A minibinder against a bacterial HicA toxin

The starting design was a helical minibinder of 94 residues that laid its first and third helices across its target, a bacterial addiction module toxin of the HicA family.

Target sequence: MPRLPVINHKKLEKVLKNLGFEEIRQKGSHAFFKRFSDGKTTVVPKHNGDLGKGLLRKILNEIDLSIGELEKRLRK

Starting design: MAKKKKKKLSEAELYKEKKKEYSEILDMIEKEVDKIKKEKKGSLSKKEIDALIYDLKKKLVKEFMKKYPNVSKDEIEKFFKQMLKILLYIILNQ

Backbone model:
């Protein structure tokens, strides 16, 4: 079972943008992302610190992204 | 003045207009979720979160369509539901 990486919101947001997600709104405590090609949508809290593991797993599930693919995108 | 009638929107500009509609929806959702966060005393069950999603979606779609009667109800409902689900599970379970 691959281990979920420990990352902050900035790193996850970069991965989402590389996957074609666009940030819908520019302000607030949460970043909202939508990929218009297939309609997938997710939200990323902008709190300081690392994302909670349960939250990150839920976000990956919402966008259908494997842990392996996440790690691959993070290495760049 | 006379120049405003010949506004031809590029693909990027149409995208930005759609994003502004979604941004207003998100503002409505966060306002309601903030009220719930202030009023709750502990975590909410899945059943309670599902009921909130249903009730808030119905309320907020109705309010949004009063202001924007020509939007696709199906599109707006899907977006409200998707964002309410994610935001309620993310914010209220932290």
């Amino acid at each position: 079972m691959p281990r979920l990486p420990v990352i902050n919101h900035k790193k996850l947001e970069k991965v989402l943008k590389n996957l074609g997600f666009e940030e819908i709104r520019q302000k607030g405590s949460h970043a909202f992302f939508k990929r218009f090609s297939d309609g997938k949508t997710t939200v990323v809290p902008k709190h300081n610190g690392d994302l909670g593991k349960g939250l990150l797993r839920k976000i990956l599930n919402e966008i259908d992204l494997s842990i392996g693919e996440l790690e691959k995108r993070l290495r760049k | 003045m006379a120049k405003k009638k010949k506004k031809k929107l590029s693909e990027a500009e149409l995208y930005k207009e759609k994003k502004k509609e979604y941004s207003e929806i998100l503002d409505m959702i966060e306002k309601e979720v903030d009220k719930i966060k202030k009023e709750k005393k502990g975590s909410l069950s899945k059943k309670e979160i599902d009921a909130l999603i249903y009730d808030l979606k119905k309320k907020l779609v109705k309010e949004f369509m009063k202001k924007y009667p020509n939007v696709s109800k199906d599109e707006i409902e899907k977006f409200f539901k998707q964002m309410l689900k994610i935001l309620l599970y993310i914010i209220l379970n932290q």

All structures and effects described here were computed predictions, not measurements.

The binder's first helix formed salt bridges with target Glu22 and Arg25 and covered target Ile24, Phe32 and Phe36. Its third helix crossed the target strands bearing His30, Phe32, Thr41 and Val43, reaching the target's helical residues Leu55, Lys58 and Glu62. Each mutant was compared with the template, meaning the best design so far, which at first was the starting design.

The change p.Ile90Glu put an acid in the third helix, where isoleucine had touched target Val43, Pro45 and Leu55. Predicted affinity was about the same, and the template stayed. The glutamate hydrogen-bonded to target His30, which may have made up for the lost nonpolar packing.

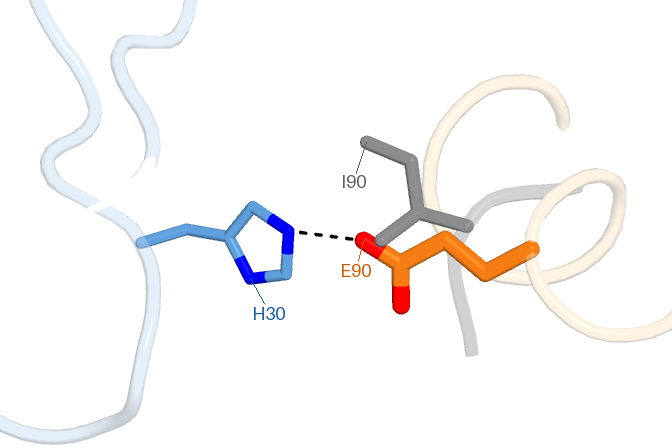
The change p.Ile90Glu near target His30, with the old binder laid onto the new pose, the old side chain gray, the new one orange and target residues blue. Throughout, dashed lines are the polar contacts of just the one model drawn; the discussion ignores those that don't recur across predictions.

In the first helix, p.Glu30Ala removed a glutamate that formed a salt bridge with target Arg25 and lay against target Phe32. This mutant had lower predicted affinity. It could not be placed reliably on the target, so the loss of those contacts is only a plausible cause.

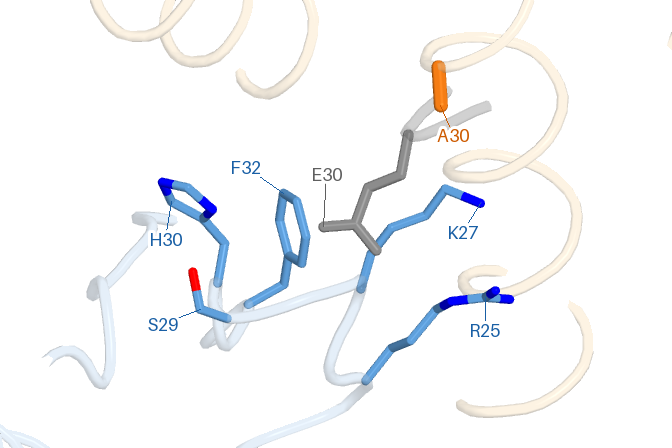
The change p.Glu30Ala with target Arg25, Lys27, His30 and Phe32.

Binder Tyr89, which rested on target Lys58, was replaced in p.Tyr89Asp. Predicted affinity hardly moved. The aspartate still touched that lysine and formed a salt bridge with it, apparently an even trade for the aromatic ring.

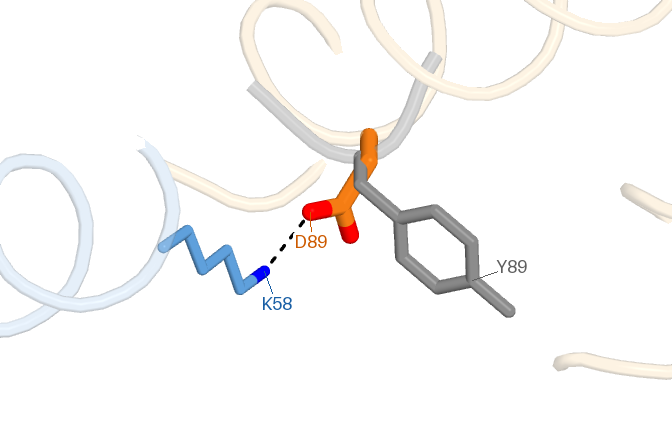
The change p.Tyr89Asp beside target Lys58.

With p.Phe79Asp, the third helix gave up a ring that sat on target Ile24 and Thr41. Predicted affinity remained similar. The aspartate paired with target Lys34, while binder Gln82 gained a hydrogen bond to the backbone of target Thr41. These polar contacts may have offset the lost packing.

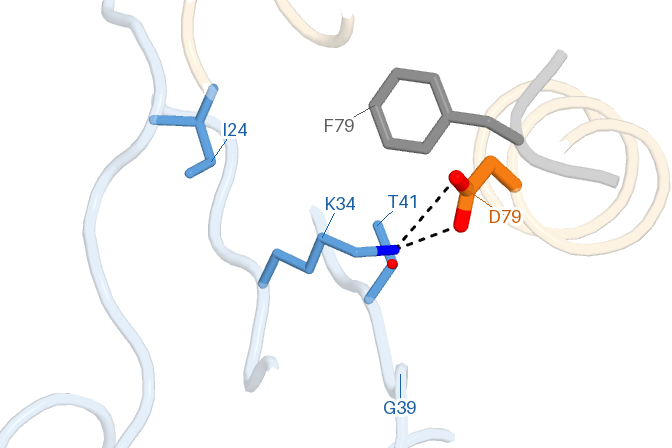
The change p.Phe79Asp with target Ile24, Lys34, Gly39 and Thr41.

The change p.Tyr15Val shortened a first-helix residue touching target Glu22 and Phe36. It left predicted affinity essentially unchanged. Valine reached only target Phe36, suggesting that the tyrosine's contact with the glutamate contributed little.

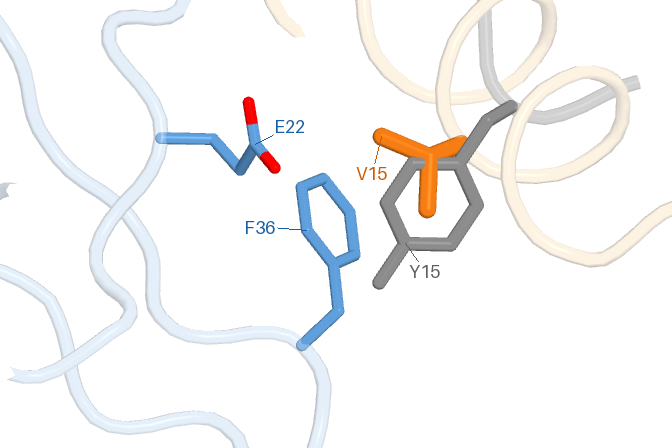
The change p.Tyr15Val with target Glu22 and Phe36.

Binder Met83 lay across target Phe32, Thr41 and Val43 before p.Met83Leu. The mutant roughly matched the template in predicted affinity. Leucine retained only target Phe32, and the contacts gained and lost elsewhere may have balanced out.

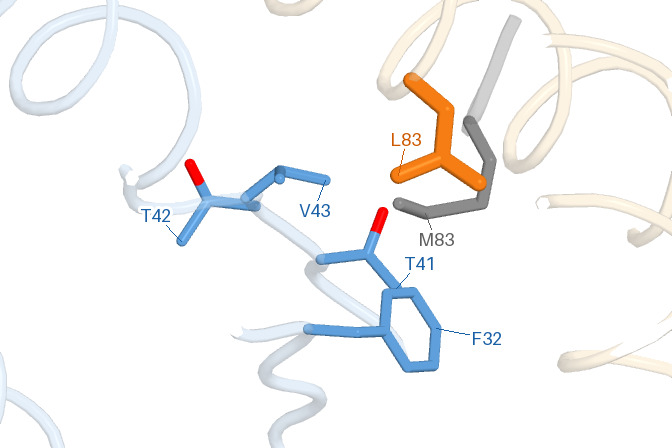
The change p.Met83Leu with target Phe32, Thr41, Thr42 and Val43.

Still on the starting design, p.Tyr15Lys was combined with p.Ile86Leu. The tyrosine had touched target Glu22 and Phe36, and the isoleucine target Thr42, Val43 and Glu62. Predicted affinity was higher, and this mutant became the template. Both new residues kept those partners, with binder Lys15 adding a salt bridge to target Glu22 and binder Leu86 reaching target Lys58. Either the charge pairing or the wider packing could have helped, since neither change was tested alone.

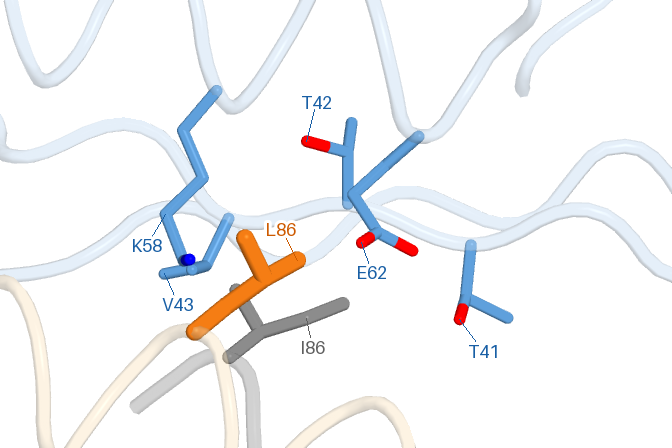
The change p.Ile86Leu with target Thr42, Val43, Lys58 and Glu62.

In the third helix, p.Gln82Thr replaced a glutamine that now hydrogen-bonded to target Thr41. The result was higher predicted affinity, and the change was carried forward. Threonine lay against target Glu62 and hydrogen-bonded to it. Elsewhere, binder Tyr22 gained a hydrogen bond to target Lys34 but left target Phe36, and binder Lys85 no longer sat close to target Lys58. The new polar contacts and reduced repulsion between lysines may both have contributed.

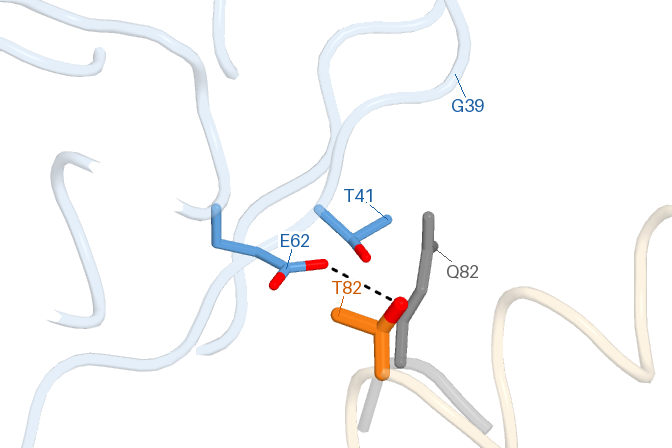
The change p.Gln82Thr with target Gly39, Thr41 and Glu62.

The change p.Phe79His exchanged the ring on target Ile24 and Thr41 for a smaller, more polar one. Predicted affinity was much lower. Histidine only grazed target Lys34, Gly39 and Thr41. It probably sacrificed nonpolar packing without the compensating salt bridge that aspartate had found on the earlier template.

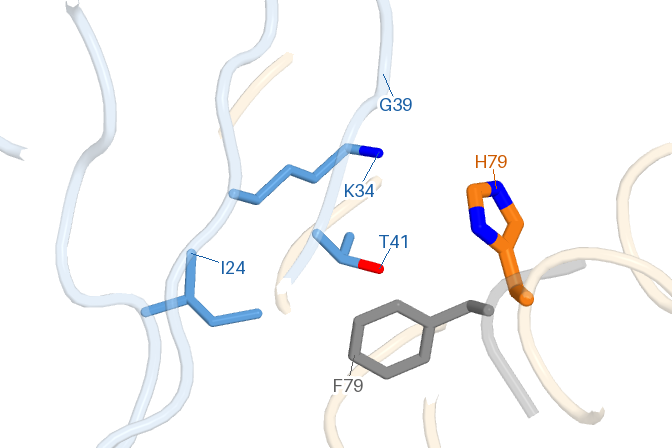
The change p.Phe79His with target Ile24, Lys34, Gly39 and Thr41.

Another mutant joined p.Phe79Leu with p.Ile90Leu. The phenylalanine had covered target Ile24 and Thr41, and the isoleucine target His30, Val43, Pro45 and Leu55. Together they gave far lower predicted affinity. Binder Leu79 lost target Ile24, binder Leu90 lost target Val43, and binder Glu30 and Leu87 came away from target Phe32. Hydrophobic character alone seemed insufficient to preserve the fit, though this pair could not show which change was responsible.

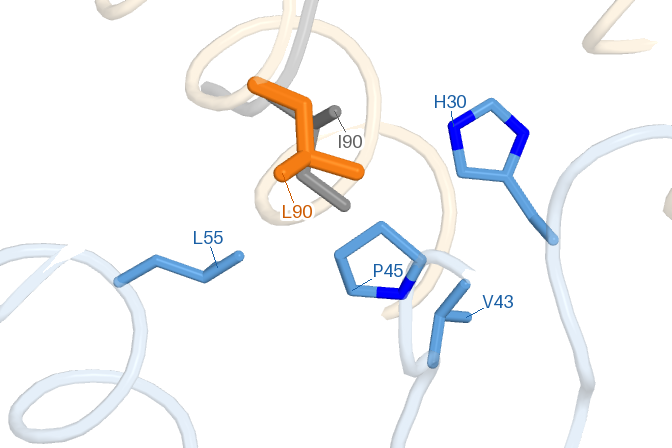
The change p.Ile90Leu with target His30, Val43, Pro45 and Leu55.

With p.Glu30Ser, a small polar residue replaced the glutamate that met target Arg25 and Phe32. Predicted affinity came out lower. Serine touched only target Lys27. Taken with the alanine result, this suggested that the position benefited from glutamate's charge, its reach, or both.

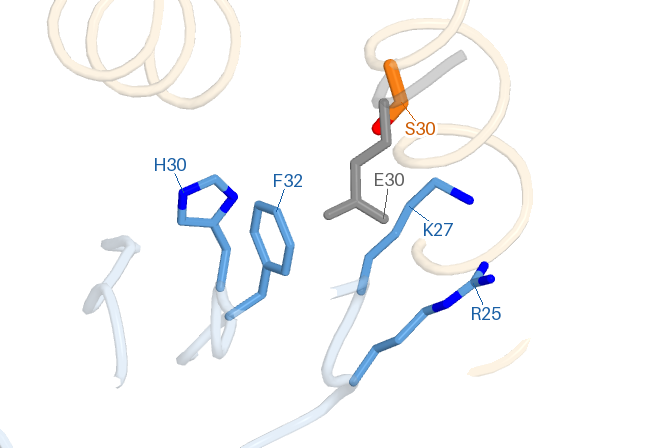
The change p.Glu30Ser with target Arg25, Lys27, His30 and Phe32.

Tested alone, p.Ile90Leu shifted the branch point of the side chain lying on target His30, Val43, Pro45 and Leu55. This mutant was far lower in predicted affinity. Leucine touched target Leu55 and Lys58, and the hydrogen bonds from binder Tyr22 and Thr82 disappeared. Leucine may have fitted this patch poorly while lacking the polar alternative that glutamate had found earlier. This change could have accounted for the double leucine result, leaving the effect of p.Phe79Leu uncertain.

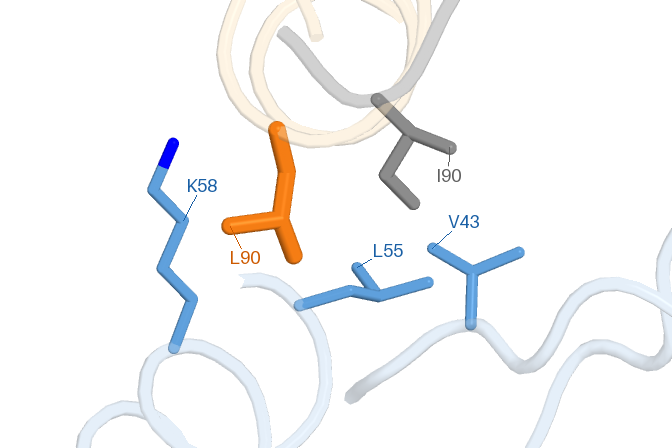
The change p.Ile90Leu with target Val43, Leu55 and Lys58, the old binder laid onto the new pose.

The changes p.Glu30Val and p.Phe79His were made together, replacing the glutamate at target Arg25 and Phe32 and the ring on target Ile24 and Thr41. Much lower predicted affinity followed. Valine touched target Lys27 with no salt bridge, and histidine again made only glancing contact. Since histidine alone had caused a large drop, valine's share was unclear.

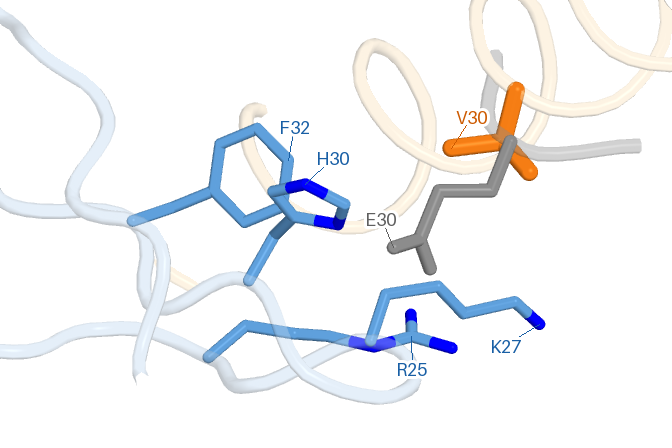
The change p.Glu30Val with target Arg25, Lys27, His30 and Phe32.

The change p.Met83Val shortened a side chain that, in this template, touched target Phe32, Thr41 and Thr42. Predicted affinity was higher, making this the new template. Valine touched only target Phe32, while binder Thr82 settled against target Thr41 and binder Tyr22 regained target Phe36, losing its hydrogen bond to target Lys34. A compact residue may have let its neighbors sit better. However, leucine had made the same sole contact without benefit on the starting design, so the contacts did not fully explain the gain.

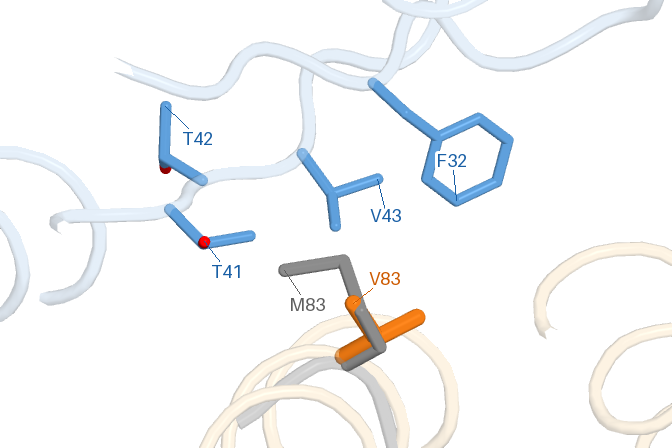
The change p.Met83Val with target Phe32, Thr41, Thr42 and Val43.

In the first helix, p.Lys19Thr was paired with p.Tyr22Phe. The lysine had formed a salt bridge with target Glu22 and touched target Phe36, and the tyrosine had rested on target Ile24, Lys34 and Phe36. The pair had lower predicted affinity. Phenylalanine kept the tyrosine's partners, whereas threonine touched only target Ile24, making the lost lysine contacts the likelier cause.

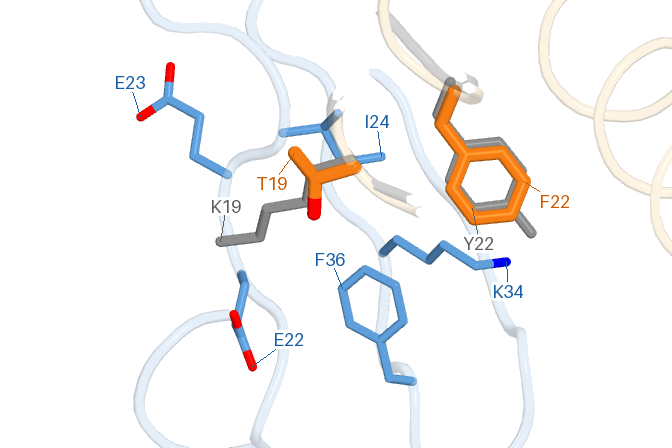
The changes p.Lys19Thr and p.Tyr22Phe with target Glu22, Ile24, Lys34 and Phe36.

A different pairing, p.Tyr22Phe with p.Glu30Asp, altered the ring on target Ile24, Lys34 and Phe36 and shortened the acid at target Arg25 and Phe32. Predicted affinity proved far lower. Aspartate kept the salt bridge but touched target Lys27 instead of Phe32. The ring lost target Ile24, and binder Ile90 lost target His30. Charge alone may therefore have been insufficient at binder position 30, although aspartate was not tested separately.

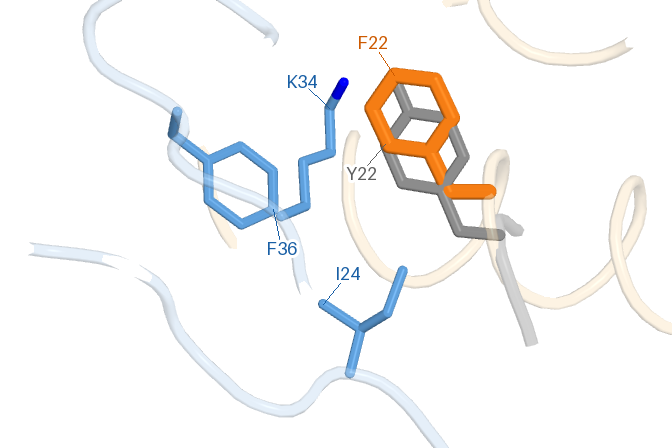
The change p.Tyr22Phe with target Ile24, Lys34 and Phe36.

The change p.Lys19Trp put a bulky ring in place of the lysine at target Glu22 and Phe36. It gave lower predicted affinity. Tryptophan lay against target Glu22, Ile24 and Lys34 but could form no salt bridge, and binder Lys15 lost its packing against target Glu22. As with threonine, new packing apparently failed to replace a positive charge beside that acid.

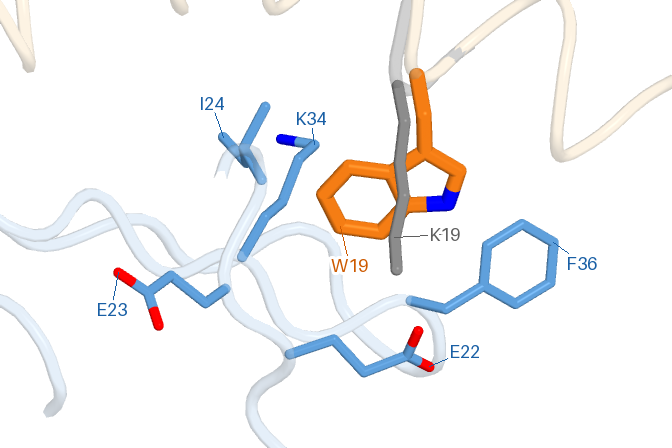
The change p.Lys19Trp with target Glu22, Ile24, Lys34 and Phe36.

On its own, p.Tyr22Phe removed the hydroxyl from the ring touching target Ile24, Lys34 and Phe36. Predicted affinity held about level, and the template was retained. Those contacts all survived, so the hydroxyl seemed dispensable. The losses in the two pairs containing this change thus probably depended on p.Lys19Thr and p.Glu30Asp.

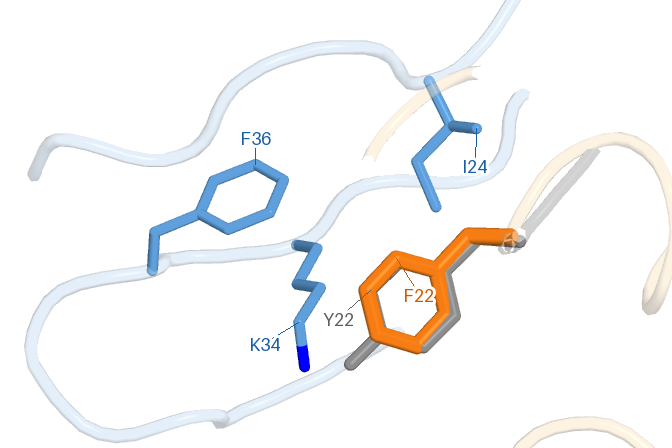
The change p.Tyr22Phe beside target Ile24, Lys34 and Phe36.

The changes p.Lys38Ala and p.Lys78Arg replaced lysines in the first and third helices, neither in persistent contact with the target. There was no appreciable difference in predicted affinity, and they were not kept. The new residues also lacked lasting contacts, which likely explained the result.

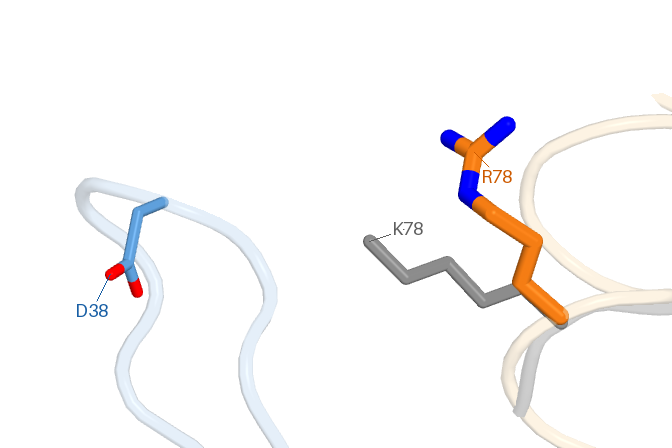
The change p.Lys78Arg with target Asp38.

The best design overall carried p.Tyr15Lys, p.Gln82Thr, p.Met83Val and p.Ile86Leu. Its predicted affinity was far higher than that of the starting design, and its interface was modelled with confidence.

Final design: MAKKKKKKLSEAELKKEKKKEYSEILDMIEKEVDKIKKEKKGSLSKKEIDALIYDLKKKLVKEFMKKYPNVSKDEIEKFFKTVLKLLLYIILNQ

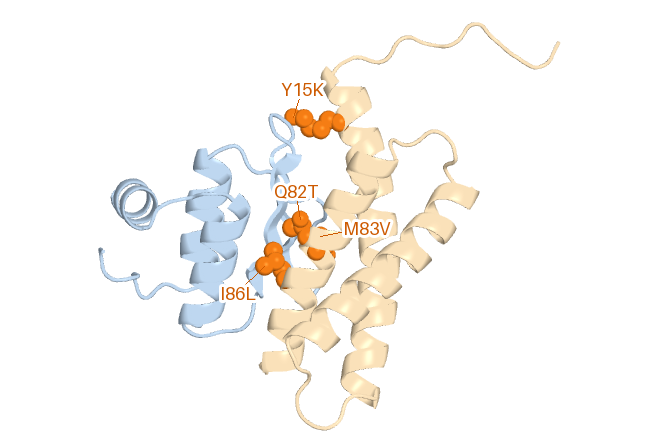
The whole final complex, with the target pale blue, the binder pale orange and side chains that differ from the start as orange spheres.

Along the binder's first helix, the predictions favored complementary charges flanking a nonpolar center. Lysines at positions 15 and 19 paired with target Glu22, with the clearer evidence for position 19. An aromatic ring at 22, either tyrosine or phenylalanine, covered target Ile24, Lys34 and Phe36. Position 30 favored glutamate, long enough to engage both target Arg25 and Phe32. Binder Leu26 and Asp27 also sat in this interface but were never varied.

Along the third helix, the predictions favored particular shapes: phenylalanine at 79 over target Ile24 and Thr41, threonine at 82 bonding to target Glu62, compact valine at 83 on target Phe32, and isoleucine at 90 against target Val43, Pro45 and Leu55. Leucine at 86 was supported only together with lysine at 15. Acids at binder positions 79, 89 and 90 found polar partners and were tolerated on the starting design, without gain. The changes to avoid, by these predictions, were shortening binder Glu30, removing the charge of binder Lys19, and the seemingly mild substitutions of histidine at 79 and leucine at 90.